The target is the MIP18 family-like domain-containing protein from Companilactobacillus.

Target sequence: MDKQIDVADQRAGDIMCALQSVVDPELGVDVVNLGMIYGVEIKDNVCEITMTLTHMWCPVSDYLKVAIDKAAISVEGIDRCNIKLVWEPKWTVDKMSRVARIAMNLE

Starting minibinder sequence: SRADMERMFREHRRVARRAKRRVRRLVRRFGGDVDAEVRRVVREAVREARRIYRRFGRPVPDNLEDMVTLLAAAAKLEALAAQ

Every structure and binding effect described here is inferred by computation, and none has been measured.

## Variant 1

Problem: Binder Arg13 lies against target Trp57 and hydrogen-bonds to its backbone, Asp66 does likewise with target Val93, and Ala74 touches target Leu27. How do Arg13Phe, Asp66Val and Ala74Phe fare against the starting design?

Solution: The variant comes out far behind in the prediction, with no reliable placement on the target. Neither phenylalanine nor valine has a hydrogen-bonding side chain, and a ring at 74 may crowd Leu27. The starting design remains the current lead.

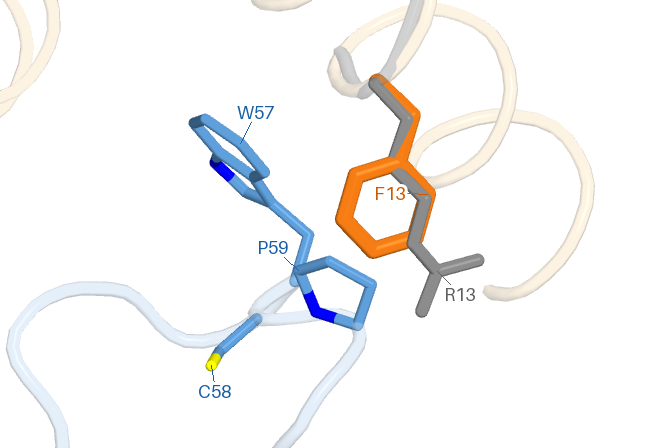
Arg13Phe, laid onto the earlier design's pose near target Trp57, Cys58 and Pro59, with the old side chain gray, the new one orange and target residues blue. Here and below, any dashes link polar atoms that lie close in one sampled model; a bond that most other predictions lack is treated as absent in the text.

## Variant 2

Problem: In the binder's third helix, Met67 touches target His55, Leu71 meets Glu26 and His55, and Leu77 meets Met104. What follows from Met67Tyr, Leu71Phe and Leu77Val?

Solution: The prediction is about level, so the current lead stays. Tyr67 adds target Thr54, Val77 keeps Met104, and Phe71 only grazes Glu26 and Leu27. Binder Asp35 gains a hydrogen bond to target Asn105, but Arg13 loses hold of Trp57, so gains and losses may cancel.

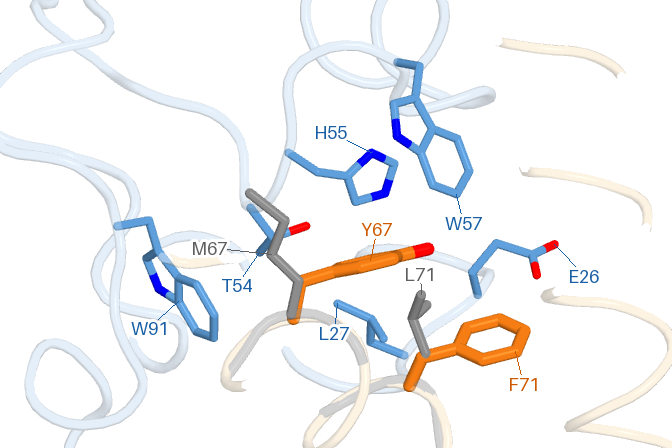
Met67Tyr and Leu71Phe with target Glu26, Leu27, Thr54, His55, Trp57 and Trp91.

## Variant 3

Problem: Binder His12 rests against target Trp57, and Leu77 against target Met104. What do His12Leu and Leu77Asn do?

Solution: The pair comes out ahead in the prediction and becomes the current lead. Leu12 keeps the Trp57 contact, while Asn77 just brushes target Ala103 and Met104. Leucine may offer the indole ring a better nonpolar partner, and asparagine may suit the interface edge, but their effects cannot be separated.

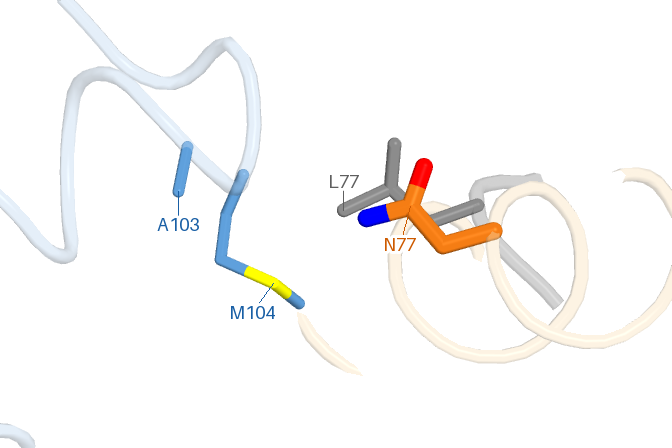
Leu77Asn beside target Ala103 and Met104.

## Variant 4

Problem: Binder Asp62 grazes target Lys90, Thr69 grazes Leu106, and Leu70 nestles among Leu27, Trp91 and Met96. How do Asp62Lys, Thr69Ser and Leu70Phe compare with the current lead?

Solution: They are expected to hurt badly, and no dependable binding arrangement emerges. Phenylalanine may fit the hydrophobic patch poorly, and Lys62 would bring like charge near Lys90.

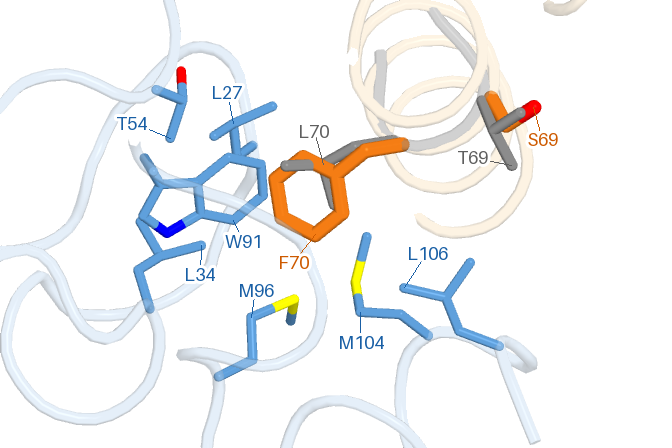
Leu70Phe and Thr69Ser with target Leu27, Trp91, Met96, Met104 and Leu106.

## Variant 5

Problem: Binder Lys20 forms a salt bridge with target Glu26, and Ala74 sits against target Leu27. What happens with Lys20Arg and Ala74Met?

Solution: In the prediction this variant falls far behind, its position on the target uncertain. Arginine preserves the positive charge, so crowding by methionine is the likelier cause, though unproven.

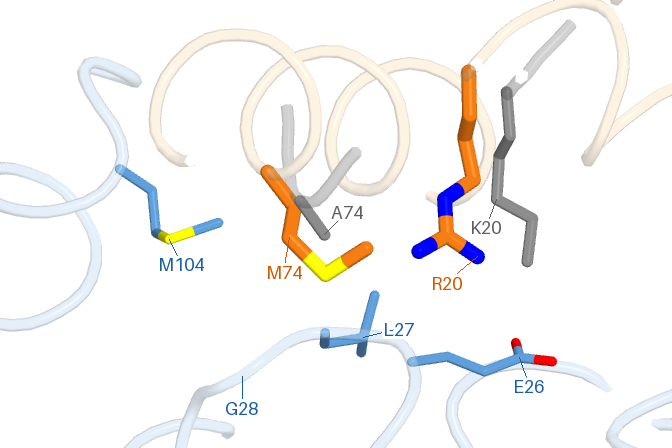
Ala74Met and Lys20Arg near target Glu26, Leu27, Gly28 and Met104.

## Variant 6

Problem: Binder Phe9 covers target Met56 and Trp57, Tyr53 also touches Trp57, and Ala74 meets Leu27. What is the effect of Phe9Lys, Tyr53Ile and Ala74Thr?

Solution: The trio is expected to hurt. Lys9 keeps Trp57 but loses Met56, Ile53 has no lasting target contact, and Thr74 still meets Leu27. Removing two aromatic rings from around Trp57 plausibly costs nonpolar burial.

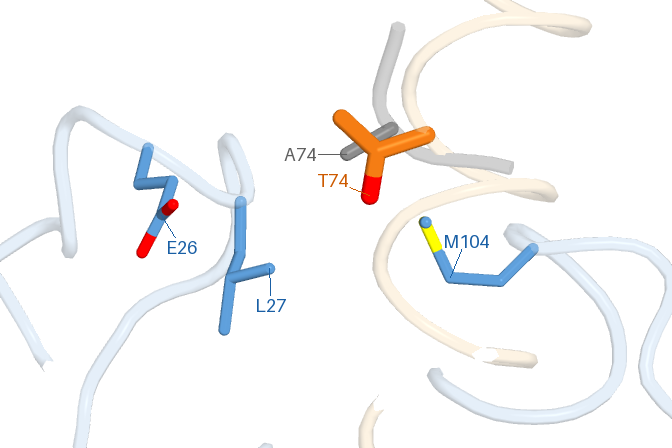
Ala74Thr near target Glu26, Leu27 and Met104.

## Variant 7

Problem: Binder Arg13 and Asp66 hydrogen-bond to the target backbone at Trp57 and Val93, respectively, while Asn77 skims Ala103 and Met104. Where do Arg13Met, Asp66Glu and Asn77Leu leave the design?

Solution: It comes out far behind in the prediction. Met13 lies against target Trp57 and Pro59, Glu66 against Val93, and Leu77 against Met104, but both hydrogen bonds are gone. Nonpolar contact seems a poor substitute, and glutamate, despite its matching charge, may be too long to reproduce aspartate's geometry.

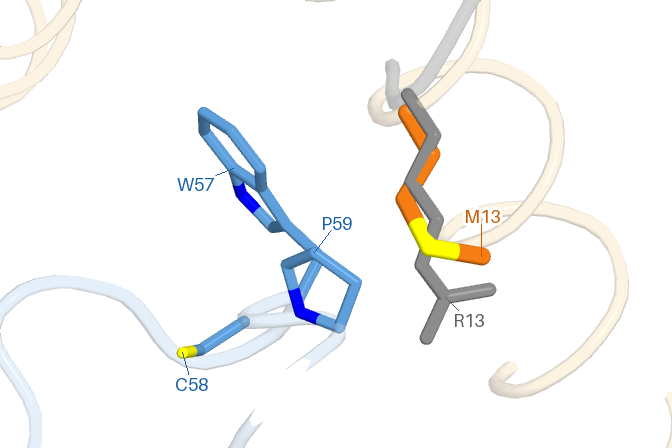
Arg13Met beside target Trp57, Cys58 and Pro59.

## Variant 8

Problem: Binder Asn63, in a loop, touches target Lys90 and hydrogen-bonds to the Trp91 backbone. Arg13 holds target Trp57, and Leu71 meets Glu26 and His55. How do Arg13Tyr, Asn63His and Leu71Gln perform?

Solution: They are expected to hurt severely, leaving the complex poorly defined. Tyrosine and histidine can form hydrogen bonds, but their rigid rings may not reach the same backbone atoms. Glutamine also makes position 71 more polar.

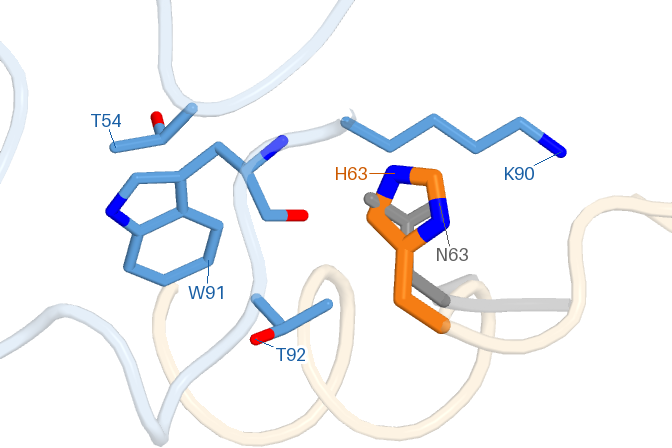
Asn63His with target Thr54, Lys90, Trp91 and Thr92.

## Variant 9

Problem: Binder Asn63 contacts target Lys90 and bonds to the backbone of Trp91. What does Asn63Val do alone?

Solution: This single replacement puts the design far behind in the prediction. Val63 merely grazes target Thr92, and binder Asp66 also loses its hydrogen bond to Val93. The asparagine amide appears to anchor the loop and help position the start of the third helix.

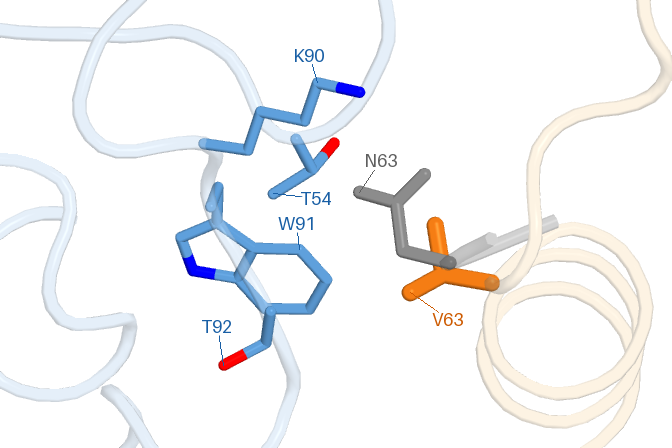
Asn63Val with target Thr54, Lys90, Trp91 and Thr92.

## Variant 10

Problem: Binder Asp66 touches target Val93 and hydrogen-bonds to its backbone. How does Asp66Trp change things?

Solution: It is expected to hurt. Trp66 still touches Val93 but loses the hydrogen bond, and binder Met67 loses contact with target Trp57. A short carboxylate can accept a bond from a backbone NH, which the indole cannot, and the added surface apparently does not compensate.

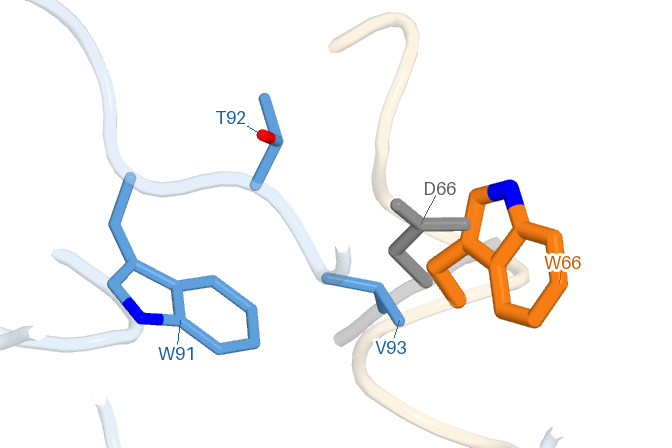
Asp66Trp beside target Trp91, Thr92 and Val93.

## Variant 11

Problem: Binder Asp62 lightly touches target Lys90, and Leu70 sits among Leu27, Trp91 and Met96. What comes of Asp62Leu and Leu70Asn?

Solution: The pair comes out far behind, with no trustworthy docking predicted. Burying a polar amide among hydrophobic side chains is probably costly. This variant and variant 4 both alter Asp62 as well, so losing that charge could also explain their outcomes.

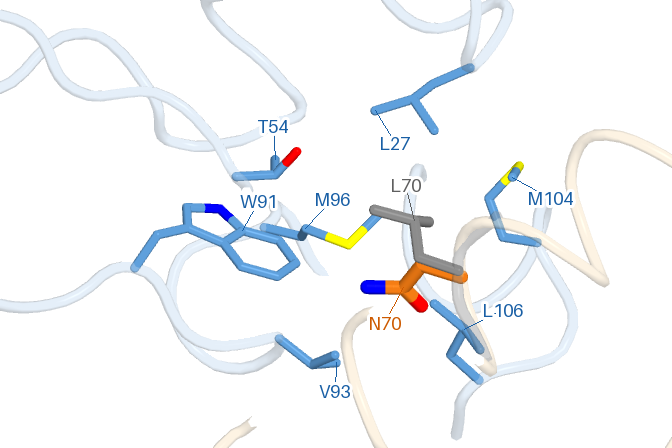
Leu70Asn, laid onto the earlier design's pose near target Leu27, Trp91, Met96 and Met104.

## Variant 12

Problem: Binder Leu12 and Arg13 both lie against target Trp57, and Arg13 bonds to its backbone. What is predicted for Leu12Phe and Arg13Asn?

Solution: Together they are expected to hurt greatly. Phe12 only brushes target His55, and Asn13 makes no persistent contact, so neither holds Trp57. Asparagine is probably too short to stand in for arginine, and the larger ring may shift the helix.

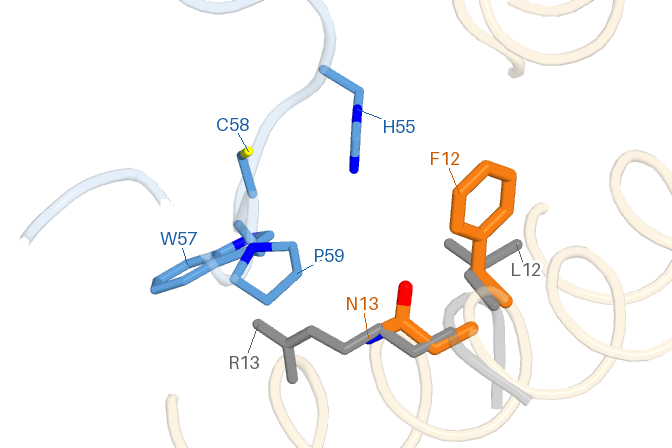
Arg13Asn and Leu12Phe with target His55, Trp57, Cys58 and Pro59.

## Variant 13

Problem: Binder Asn63 bonds to the backbone of target Trp91, Ala74 touches Leu27, and Asn77 skims Ala103 and Met104. How do Asn63Tyr, Ala74Trp and Asn77Ile fare?

Solution: The prediction places them far behind and cannot settle how the binder sits. Losing Asn63 could be enough, judging by variant 9, and tryptophan may be too bulky beside Leu27.

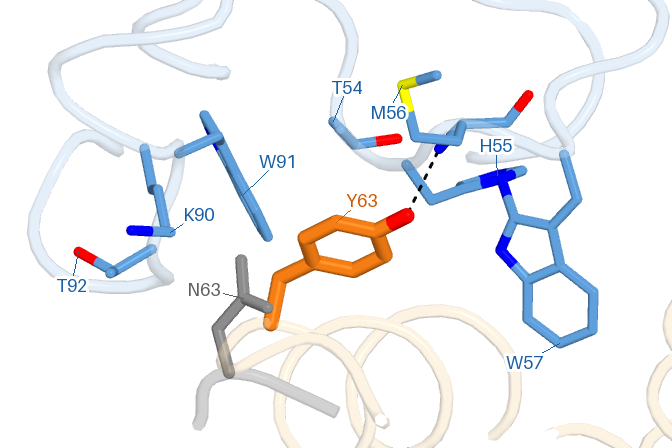
Asn63Tyr with target Thr54, Trp57, Lys90, Trp91 and Thr92.

## Variant 14

Problem: Phe30, in the binder's first helix, has no regular contact with the target. What does Phe30Leu do?

Solution: The predicted standing is essentially unchanged, and the current lead stays. Leu30 is also clear of the target, so one hydrophobic residue seems to serve about as well as the other.

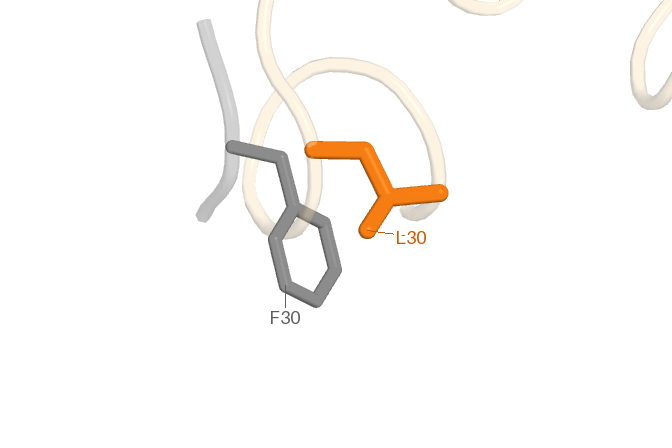
Phe30Leu, with no target residue close enough to be drawn.

## Variant 15

Problem: Binder Met67 touches target Thr54, His55 and Trp57. What is the effect of Met67Gln?

Solution: It is expected to help, and this variant becomes the current lead. Gln67 keeps only the His55 contact, so the contacts do not explain the gain. An amide of similar length may suit this partly polar loop better than methionine does.

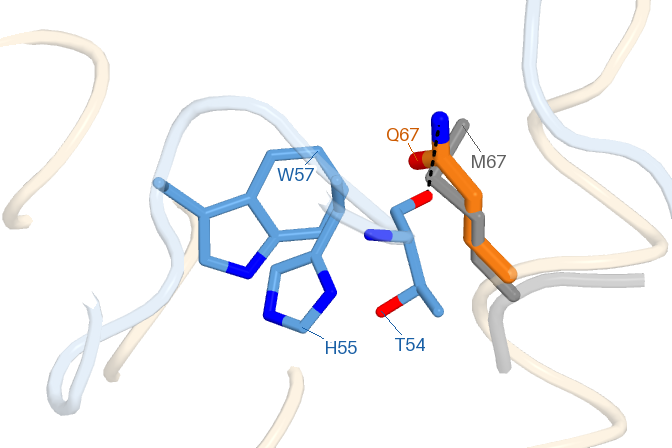
Met67Gln beside target Thr54, His55 and Trp57.

## Variant 16

Problem: Binder Leu12 meets target Trp57, Ala73 grazes Met104 and Leu106, and Ala74 touches Leu27. What follows from Leu12Met, Ala73Leu and Ala74Ile?

Solution: The variant comes out far behind in the prediction, without a credible bound position. Enlarging two adjacent alanines may hold the third helix away from the target, though Met12 could contribute too.

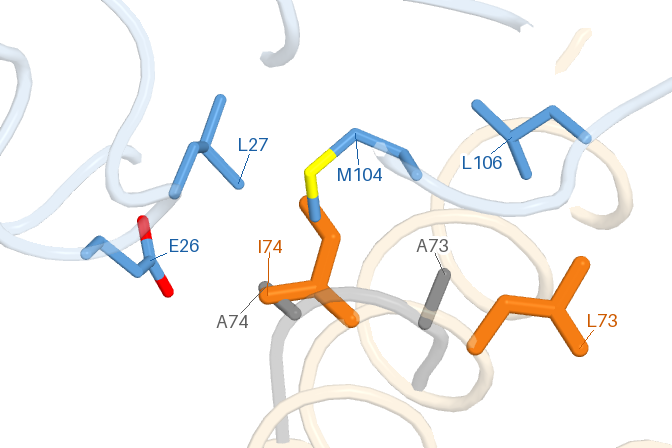
Ala74Ile and Ala73Leu near target Glu26, Leu27, Met104 and Leu106.

## Variant 17

Problem: Binder Ile52 and Glu78 make no sustained target contact, and Lys76 just reaches target Asn105. How do Ile52Val, Lys76Arg and Glu78Ala compare?

Solution: They come out ahead in the prediction, and all three are carried into the current lead. Arg76 still only grazes Asn105, and Val52 and Ala78 remain off the target. The contacts offer no explanation, though the binder's own fold may benefit, since alanine favors helices.

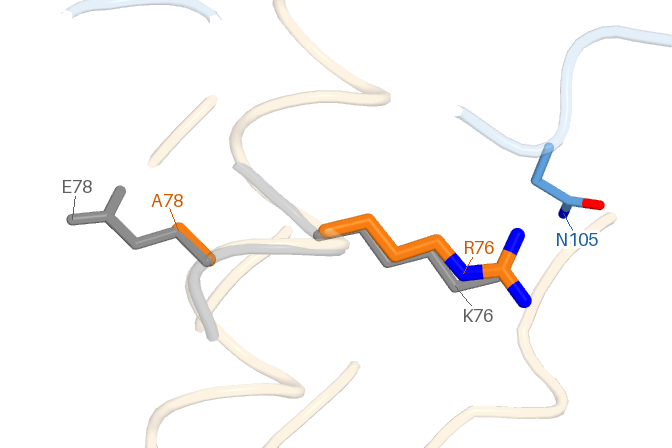
Lys76Arg and Glu78Ala near target Asn105.

## Variant 18

Problem: Binder Phe9 covers target Met56 and Trp57, Asp35 brushes Asn105, and Asp66 touches Thr92 and Val93, bonding to the latter's backbone. What do Phe9Leu, Asp35Leu and Asp66Val do?

Solution: They are expected to hurt considerably. Leu9 keeps both partners, Leu35 leaves the target, and Val66 shifts to target Trp91 without the hydrogen bond. New contacts elsewhere, including a salt bridge from binder Asp62 to target Lys90, do not make up the difference. The lost bond is a likely contributor, as in variant 10.

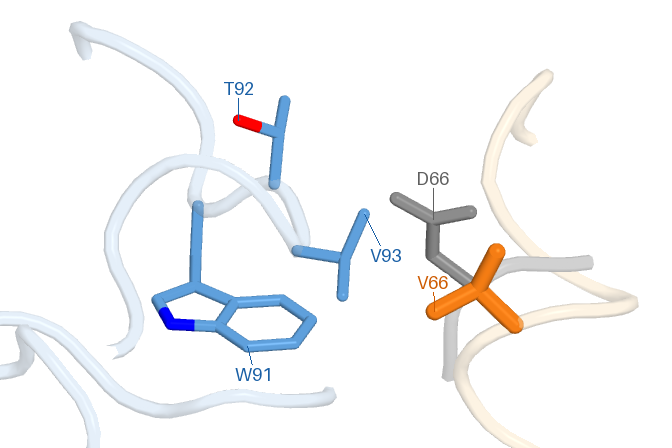
Asp66Val beside target Trp91, Thr92 and Val93.

## Variant 19

Problem: Binder Leu12 rests on target Trp57. What happens with Leu12Val?

Solution: The design comes out behind in the prediction, although Val12 still touches Trp57 and binder Gln67 gains a hydrogen bond to that residue. The shorter, beta-branched valine may cover the ring less well, and it is less suited to a helix.

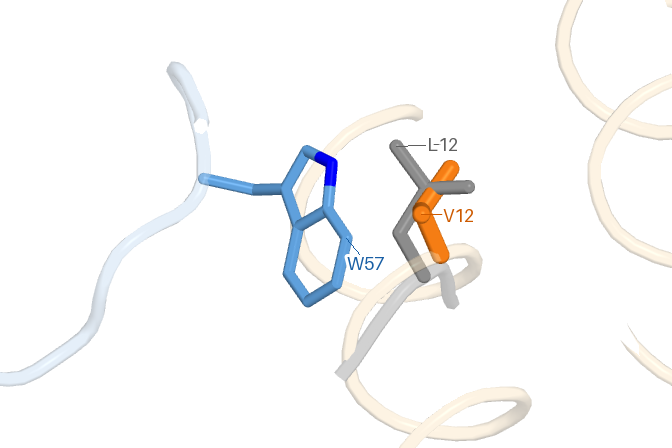
Leu12Val beside target Trp57.

## What this target wants

The best design overall is variant 17, which carries His12Leu, Ile52Val, Met67Gln, Lys76Arg, Leu77Asn and Glu78Ala. It comes out far ahead of the starting design in the prediction, and its interface is modelled with confidence.

Final sequence: SRADMERMFRELRRVARRAKRRVRRLVRRFGGDVDAEVRRVVREAVREARRVYRRFGRPVPDNLEDQVTLLAAAARNAALAAQ

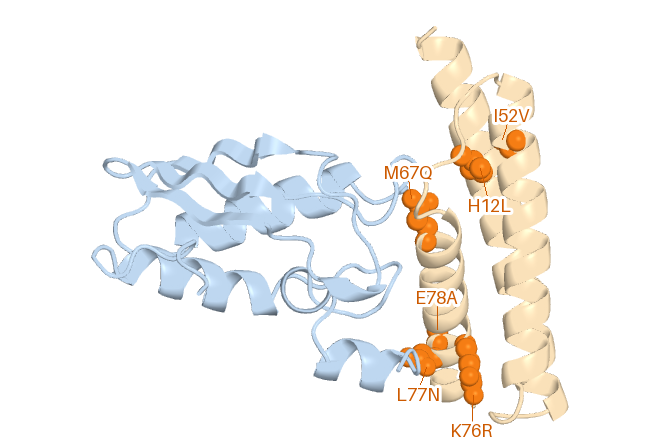
The whole final complex, with the target pale blue, the binder pale orange and side chains that differ from the start as orange spheres.

The predictions favor nonpolar cover for target Trp57, supplied by binder Phe9, Leu12, Ala16, Leu71 and the long side chain of Arg13. At position 12, leucine is preferred to valine. A second hydrophobic anchor, binder Leu70, sits among target Leu27, Thr54, Trp91 and Met96. Beside it, Ala73 and Ala74 seem best kept small, although neither was replaced alone.

Around these patches, the predictions favor polar side chains that reach the target's backbone. In the final model, binder Arg13 bonds to target Trp57, Asn63 to Trp91, Asp66 to Val93, Gln67 to Thr54 and Asn77 to Ala103. Single replacements support Asn63, Asp66 and Gln67, while the case for Arg13 and Asn77 rests on combined changes.

The predictions argue against trading these backbone bonds for hydrophobic bulk, placing an aromatic or polar residue at 70, or enlarging 74. Even a replacement that keeps the charge or adds contacts may lose the fit this target appears to need.